Mutations in a nanobody designed against a Deltaproteobacteria protein

The target was a low-complexity protein from Deltaproteobacteria, or possibly one domain of it.

Target sequence: MAELNKDKFEEMVRNGEITPNVSLNGLDLRESNLRSAFLVGANMSGSKLQNSNLACANLESADLEGADLRGCNLSYTSFRNANLKNANLKKAYFEYTDFRGANLQGTNFEDTSGQKIV

Starting nanobody, numbered sequentially along the chain: EVQLVESGGGLVQPGGSLRLSCTTSTSLFDLDLMGWYRQAPGKQRELVASIARSGDIRYADSMKGRFTISRDNARNTVFLEMNNLTTEDTAVYYCNALRFWGKFSDYDYWGQGTQVTVSS

A model of the two together, with the target as the first chain:
């Protein structure tokens, strides 16, 4: 955990170095640039992602239970089959954001804007 | 500026197949999302298929497994293979690219379109 930080993770995302099912829980990723990130199957439960850029990211089958995604840019983000139970998406921006098959039980969509696919 | 050039459209019989190509003026690794859209006369432009740099692939439900999007990074080209075409598929098909400039800024780039006509 101390070896992996926000800046290093962002570098790995830019360089395409993330493998499926990466474990990221406990990492503070607030205000990160994760545009087009490959995060399929990632364990991100309870993660802090407030105000991050996740545009075009692939979070298919990721575990985001209880994650804090407030104010994120989720344009073209895929959450297909992801676990978003109790996740907080307040004020997130959607544009073709794909939630098909996702667990949205208890997910907070307050003050969100834009188009989503369910 | 990113330039997109479509090719491969034309006239085809019902049940036939076509392969559309879209060649970009930049590396596909510089583009966050590539897509094919279509517009029939009097209708709104609609998504057909998209392929993201992140590996996400999407198809409109109306394609029913008949279309396949793919890319060739070495040739900066995205393809749409269309099989079992019907007259309902007649439209102008447009290549689209999306590039995020910053966290909340983006640009859409569009090709000129290629006509697909399915007629007996």
């Amino acid at each position: 955990m101390a070896e992996l930080n926000k800046d290093k993770f962002e570098e790995m995302v830019r360089n395409g170095e993330i493998t499926p099912n990466v474990s990221l829980n406990g990492l503070d990723l607030r205000e990160s640039n994760l545009r087009s990130a490959f995060l399929v199957g990632a364990n991100m439960s309870g993660s802090k992602l407030q105000n991050s850029n996740l545009a075009c990211a692939n979070l298919e089958s990721a575990d985001l239970e209880g994650a804090d995604l407030r104010g994120c840019n989720l344009s073209y983000t895929s959450f297909r089959n992801a676990n978003l139970k109790n996740a907080n998406l307040k004020k997130a921006y959607f544009e073709y954001t794909d939630f098909r098959g996702a667990n949205l039980q208890g997910t907070n969509f307050e003050d969100t804007s834009g188009q989503k696919i369910v | 500026e990113v330039q997109l050039v479509e090719s491969g459209g034309g006239l085809v019989q019902p049940g036939g197949s076509l392969r559309l190509s879209c060649t970009t003026s930049t590396s596909l690794f510089d583009l966050d999302l590539m897509g094919w859209y279509r517009q029939a006369p009097g209708k709104q432009r609609e998504l057909v298929a998209s392929i993201a740099r992140s590996g996400d692939i999407r198809y409109a439900d109306s394609m029913k497994g008949r279309f396949t999007i793919s890319r060739d990074n070495a040739r900066n080209t995205v393809f749409l293979e269309m099989n079992n075409l019907t007259t309902e598929d007649t439209a102008v098909y447009y290549c689209n690219a999306l590039r995020f400039w910053g966290k909340f800024s983006d640009y859409d780039y569009w090709g000129q379109g290629t006509q697909v006509t399915v007629s007996s």

All structures and binding outcomes described here were computed rather than measured.

The first variant carried Y107→D in the binder's CDR3, where the tyrosine had no steady contact with the target. With this mutation, the predicted interaction was stronger than that of the starting nanobody. D107 made no lasting contact either, but binder D106 no longer lay near target E95, which may have eased repulsion between the two acids. This variant became the parent sequence, the basis for further mutation.

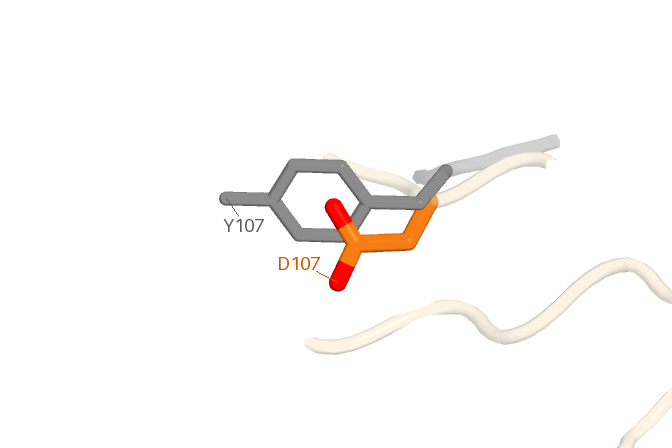
Y107→D, with the old side chain gray and the new one orange; target residues, otherwise blue, are too distant to appear. In every panel, a dashed line is a polar contact in that particular model; the text counts only contacts that most of the models share.

D56→R in CDR2 was paired with F104→W in CDR3. D56 had rested against target N58 and formed a salt bridge with target R80, while F104 had touched target N73 and Y93. Adding these mutations was predicted to make binding far weaker. Neither new side chain could be placed reliably. Arginine may have turned attraction to R80 into repulsion, although the bulkier tryptophan could also have contributed.

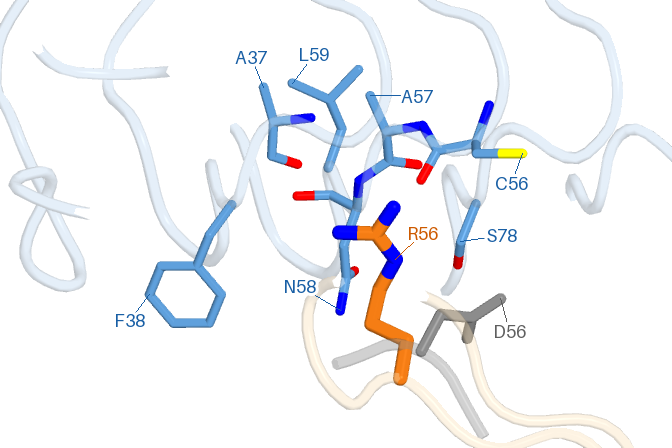
D56→R, laid onto the parent's pose, near target A57, N58 and S78.

The next variant combined R53→L in CDR2 with D106→V in CDR3. R53 had touched target S36 and lain near the positively charged target R35; D106 had no steady partner. Predicted affinity improved over the parent sequence, and both mutations were carried forward. L53 kept the S36 contact, although the backbone of binder F100 lost a hydrogen bond to R35. Removing a positive charge beside R35 plausibly helped, but neither mutation was tested alone.

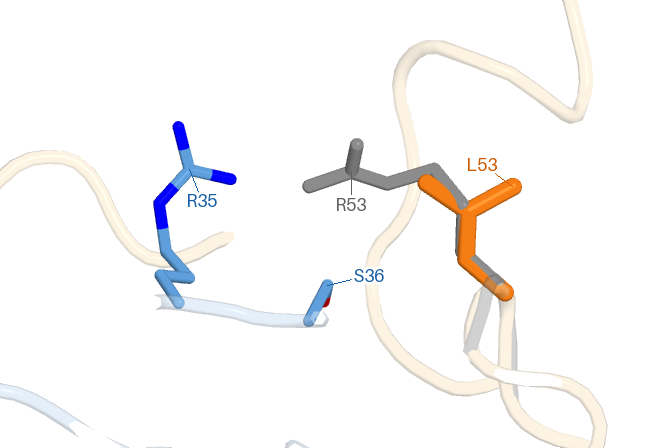
R53→L beside target R35 and S36.

D56→Y and F104→M replaced the aspartate against target N58 and the ring against target N73 and Y93. This binder was predicted to be much looser than the parent sequence. Y56 reached target S78 and hydrogen-bonded to target D98, and M104 kept the ring's partners. Binder R58, however, lost its hydrogen bonds to the backbone of target Y76 and T77, suggesting that the new contacts displaced more valuable ones.

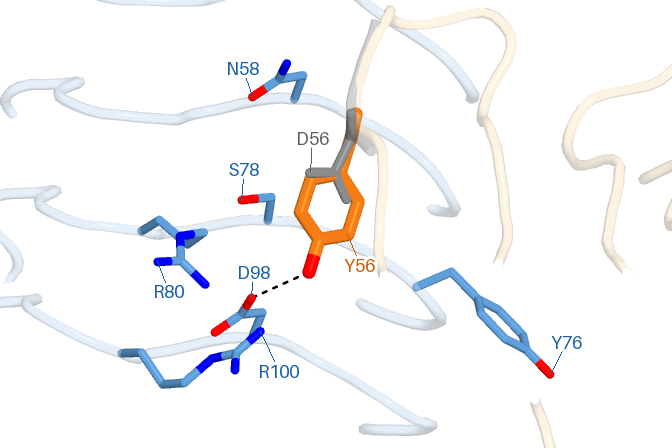
D56→Y among target N58, S78, R80 and D98.

R58→K in CDR2 came with L98→W in CDR3. R58 had hydrogen-bonded to the backbone of target Y76, T77 and Y96 and touched target D98, while L98 had leaned on Y76. Relative to the parent sequence, the pair made a far poorer predicted binder, with no dependable pose. Lysine probably could not reproduce arginine's spread of hydrogen bonds, and tryptophan may have crowded Y76.

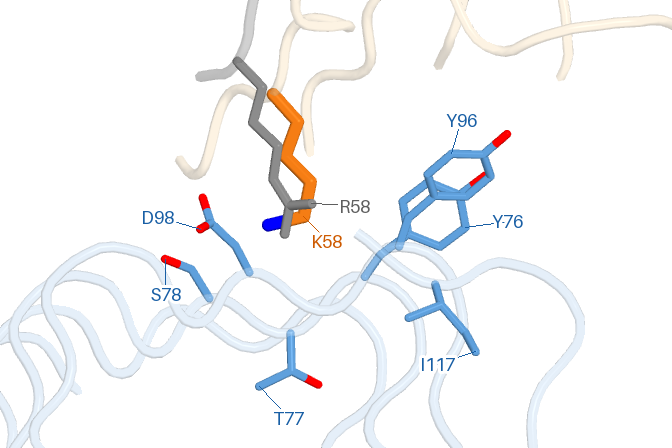
R58→K with target Y76, T77, Y96 and D98.

D32→S in CDR1 accompanied S54→T in CDR2. On the target, D32 had formed a salt bridge with R35, hydrogen-bonded to S36 and touched C56. S54 had nestled among target S36, A57 and N58, hydrogen-bonding to the C56 backbone. Carrying both mutations, the binder formed a far weaker modelled interaction, and its position was uncertain. The lost charge, threonine's extra methyl group, or both could have been responsible.

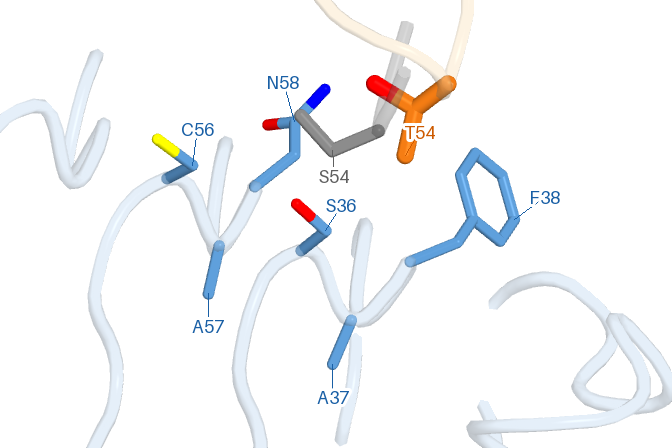
S54→T, superimposed on the parent's pose, near target S36, C56, A57 and N58.

L53→G removed the side chain against target S36, while G102→I enlarged a CDR3 residue that had only grazed target N53. Together they were expected to weaken binding greatly. Both new residues made only glancing contact, binder F100 stopped packing against target R35, and binder K103 lost its hydrogen bond to target N51. Exchanging glycines may have altered the shape or flexibility of both loops.

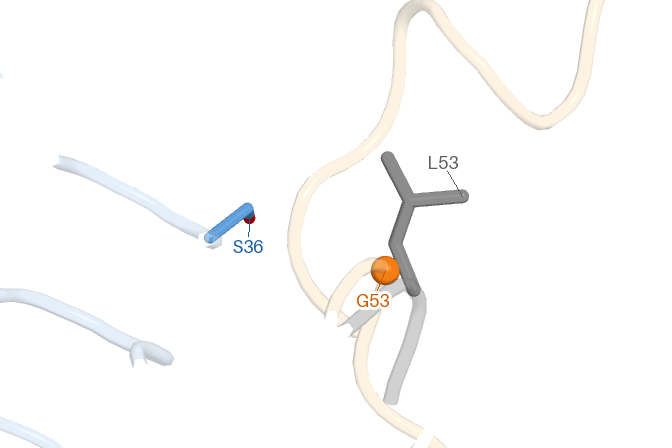
L53→G next to target S36.

K103→L changed a CDR3 lysine that had hydrogen-bonded to the backbone of target N51 and G71 and lain along target N53 and N73. Predicted affinity diminished versus the parent sequence. Leucine kept the N53 contact and the bond from its own backbone to N73, but lacked the amino group to engage N51 and G71, the likely cause of the decline.

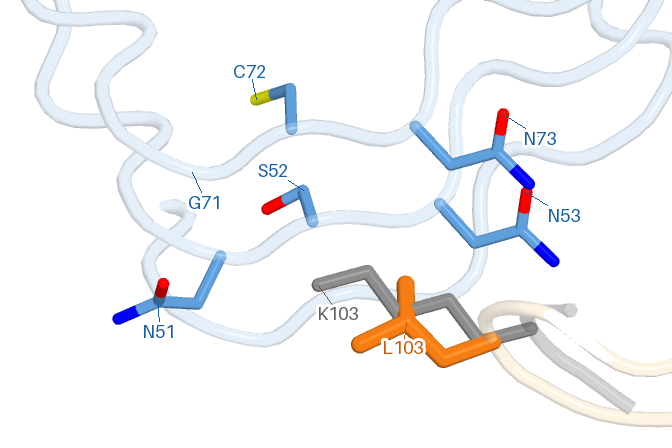
K103→L with target N51, N53, G71 and N73.

S54→I and K103→Y replaced the serine bonded to target C56 and the lysine bonded to target N51 and G71. The computed outcome was a much looser binder, without a well-defined pose. Isoleucine has no hydroxyl and tyrosine no positive charge, so both attachments to the target backbone may have suffered.

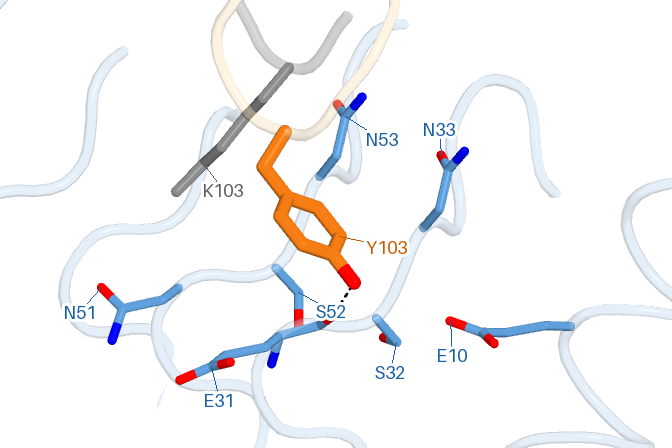
K103→Y near target N33, N51, S52 and N53.

G55→I altered a CDR2 glycine that had brushed target N58, and F104→L removed the ring against target N73 and Y93. Relative to the parent sequence, these made a far poorer binder in the prediction. No reliable arrangement emerged, though a branched residue in place of glycine could have strained the loop.

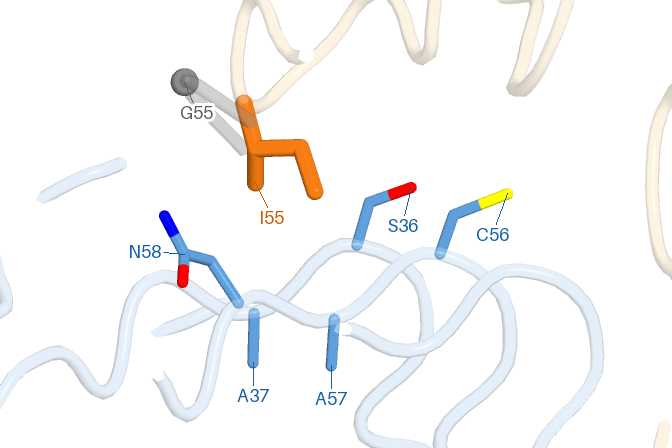
G55→I near target C56, A57 and N58.

S54→N and G55→S changed adjacent CDR2 residues, the serine bonded to target C56 and the glycine skimming target N58. With both, the predicted interaction was much weaker than that of the parent sequence. N54 hydrogen-bonded to the backbone of target S36, A37 and C56, while S55 had no steady partner and binder L53 lost its S36 contact. The added bonds may not have repaid the cost of accommodating larger residues.

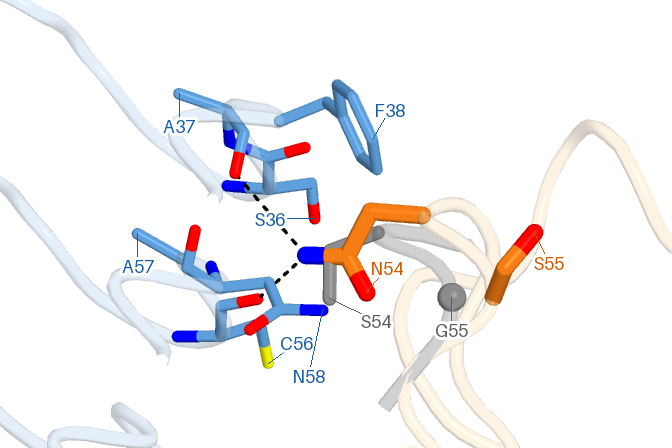
S54→N and G55→S with target S36, A37, F38, C56 and N58.

R58→S shortened the arginine bonded to target Y76, T77 and Y96, and F100→V removed a CDR3 ring lying against target R35, A55 and C56. Adding the pair was predicted to loosen binding sharply. The binder could not be positioned with confidence; presumably the shorter side chains could not reach the former partners.

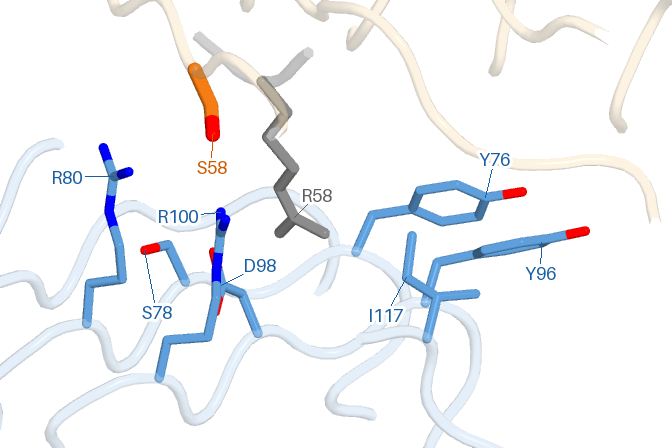
R58→S with target Y76, R80, Y96 and D98.

F100→L and F104→W exchanged the phenylalanines facing target R35, A55 and C56, and target N73 and Y93, respectively. Computed affinity fell far below that of the parent sequence. Both replacements kept those partners, so their own contacts did not explain the fall. Elsewhere, binder D32 and L53 lost packing against the target, hinting at a shifted fit.

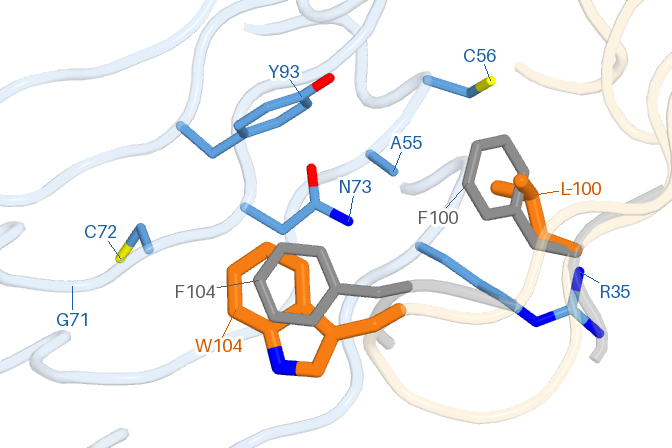
F100→L and F104→W with target R35, A55, C56, N73 and Y93.

S54→M and K103→H again replaced the side chains bonded to the target backbone at C56 and at N51 and G71. This variant was predicted to bind far more loosely, and its pose remained unresolved. Methionine was perhaps too large for the serine's niche, and histidine too short to stand in for lysine.

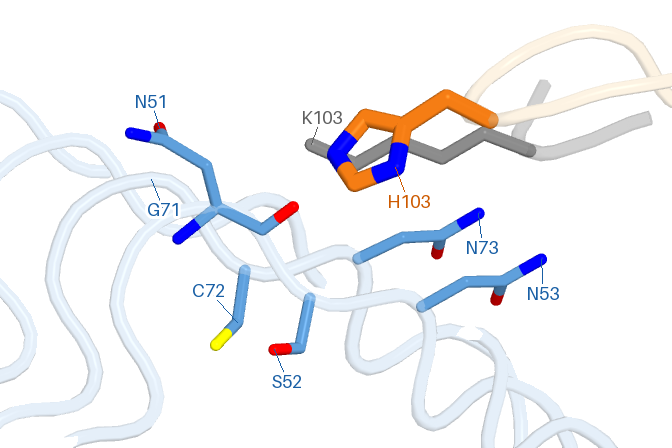
K103→H with target N51, N53, G71 and N73.

D32→G removed the salt-bridge partner of target R35, and S54→P replaced the serine bonded to target C56. Compared with the parent sequence, the result was a much poorer modelled binder, with no trustworthy placement. Losing both polar groups probably mattered, and proline may also have distorted CDR2.

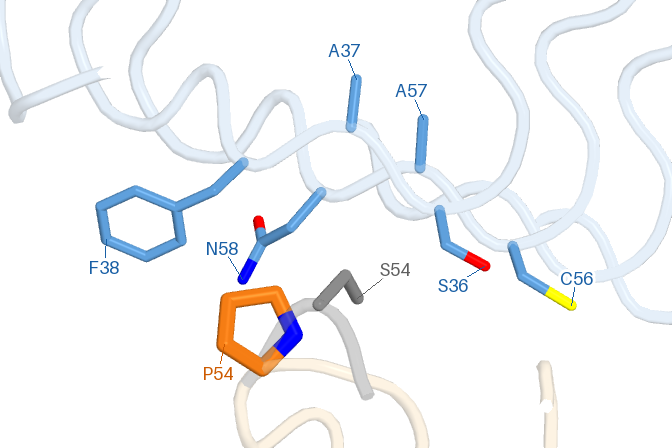
S54→P among target S36, C56, A57 and N58.

S54→G, at the serine tucked against target S36, A57 and N58, was combined with K103→L, at the lysine bonded to target N51 and G71. Carrying both, the binder had a far weaker predicted interaction. G54 merely brushed the target, and L103 again lacked the lysine's side-chain bonds. Because K103→L alone had cost less in the same parent, losing the serine appeared to add its own penalty.

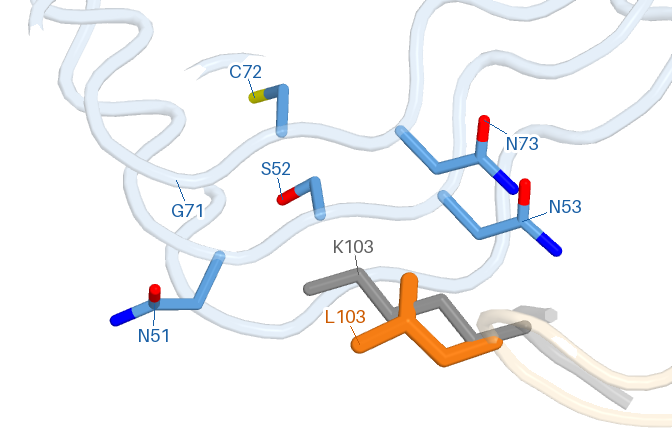
K103→L, from the double mutant, beside target N51, N53, G71 and N73.

F100→Y added a hydroxyl to the ring against target R35, A55 and C56, while S105→E changed a CDR3 residue with no steady contact. Adding them was expected to tighten binding, and both entered the parent sequence. Y100 kept the same partners and E105 gained none, so the contacts did not reveal why the pair helped or which mutation mattered.

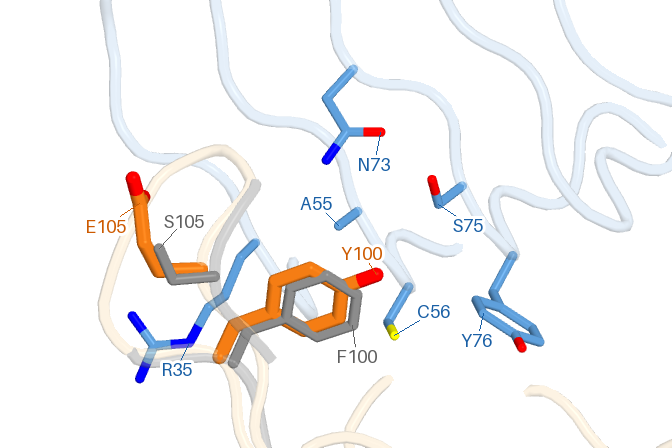
F100→Y and S105→E with target R35, A55, C56 and N73.

K103→L was then applied to this new parent sequence, where the lysine still bonded to the backbone of target N51 and G71. Predicted affinity diminished. Leucine again kept the N53 contact but gave up those bonds, supporting the inference that the lysine's charged tip mattered.

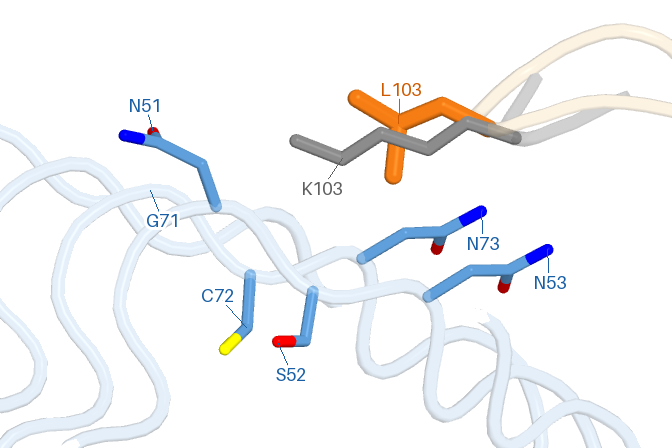
K103→L in the updated parent, with target N51, N53, G71 and N73.

S54→D replaced the serine that sat among target S36, A57 and N58 and bonded to the C56 backbone. The prediction was a far looser binder than the parent sequence, with no settled pose. A larger, negatively charged group that cannot donate a hydrogen bond probably suited this close approach to the target backbone poorly.

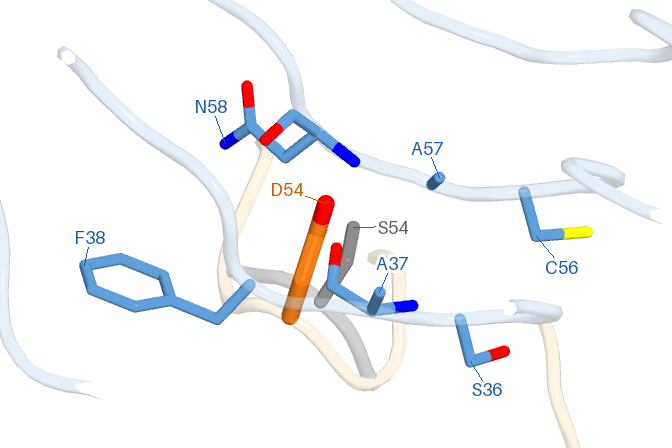
S54→D, laid onto the parent's pose, near target S36, C56, A57 and N58.

The best design overall carried R53→L, F100→Y, S105→E, D106→V and Y107→D. It was predicted to bind far better than the starting nanobody, and its interface was modelled with confidence.

Final sequence: EVQLVESGGGLVQPGGSLRLSCTTSTSLFDLDLMGWYRQAPGKQRELVASIALSGDIRYADSMKGRFTISRDNARNTVFLEMNNLTTEDTAVYYCNALRYWGKFEVDDYWGQGTQVTVSS

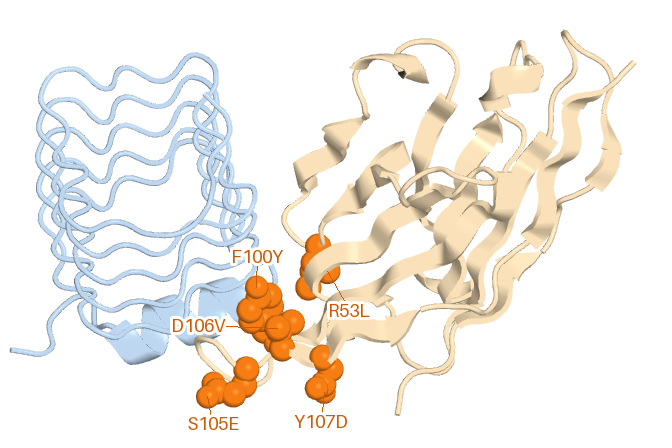
The final complex, with the target pale blue, the binder pale orange and the mutated side chains as orange spheres.

Against this target, the predictions favored polar side chains that hydrogen-bonded to exposed loop backbone. The clearest cases were a small serine at binder position 54, against target C56, and a long, charged lysine at 103, reaching target N51 and G71. Paired mutations, which were less conclusive, supported arginine at 58 for the backbone of target Y76 and Y96, and aspartates at 32 and 56 opposite target R35 and R80.

Around these, the favored binder had tyrosine at 100 against target R35, A55 and C56, phenylalanine at 104 against target N73 and Y93, leucines at 33 and 98 against target Y76, and an uncharged leucine at 53 beside target S36. Binder positions 105 to 107 made no steady contacts and accepted change. The predictions argued against replacing the binder's S54 or K103 and, more tentatively, against removing its interface aspartates, shortening R58, enlarging G55, G102 or L98, losing the ring at 100, or exchanging F104 for either a larger or a nonaromatic side chain.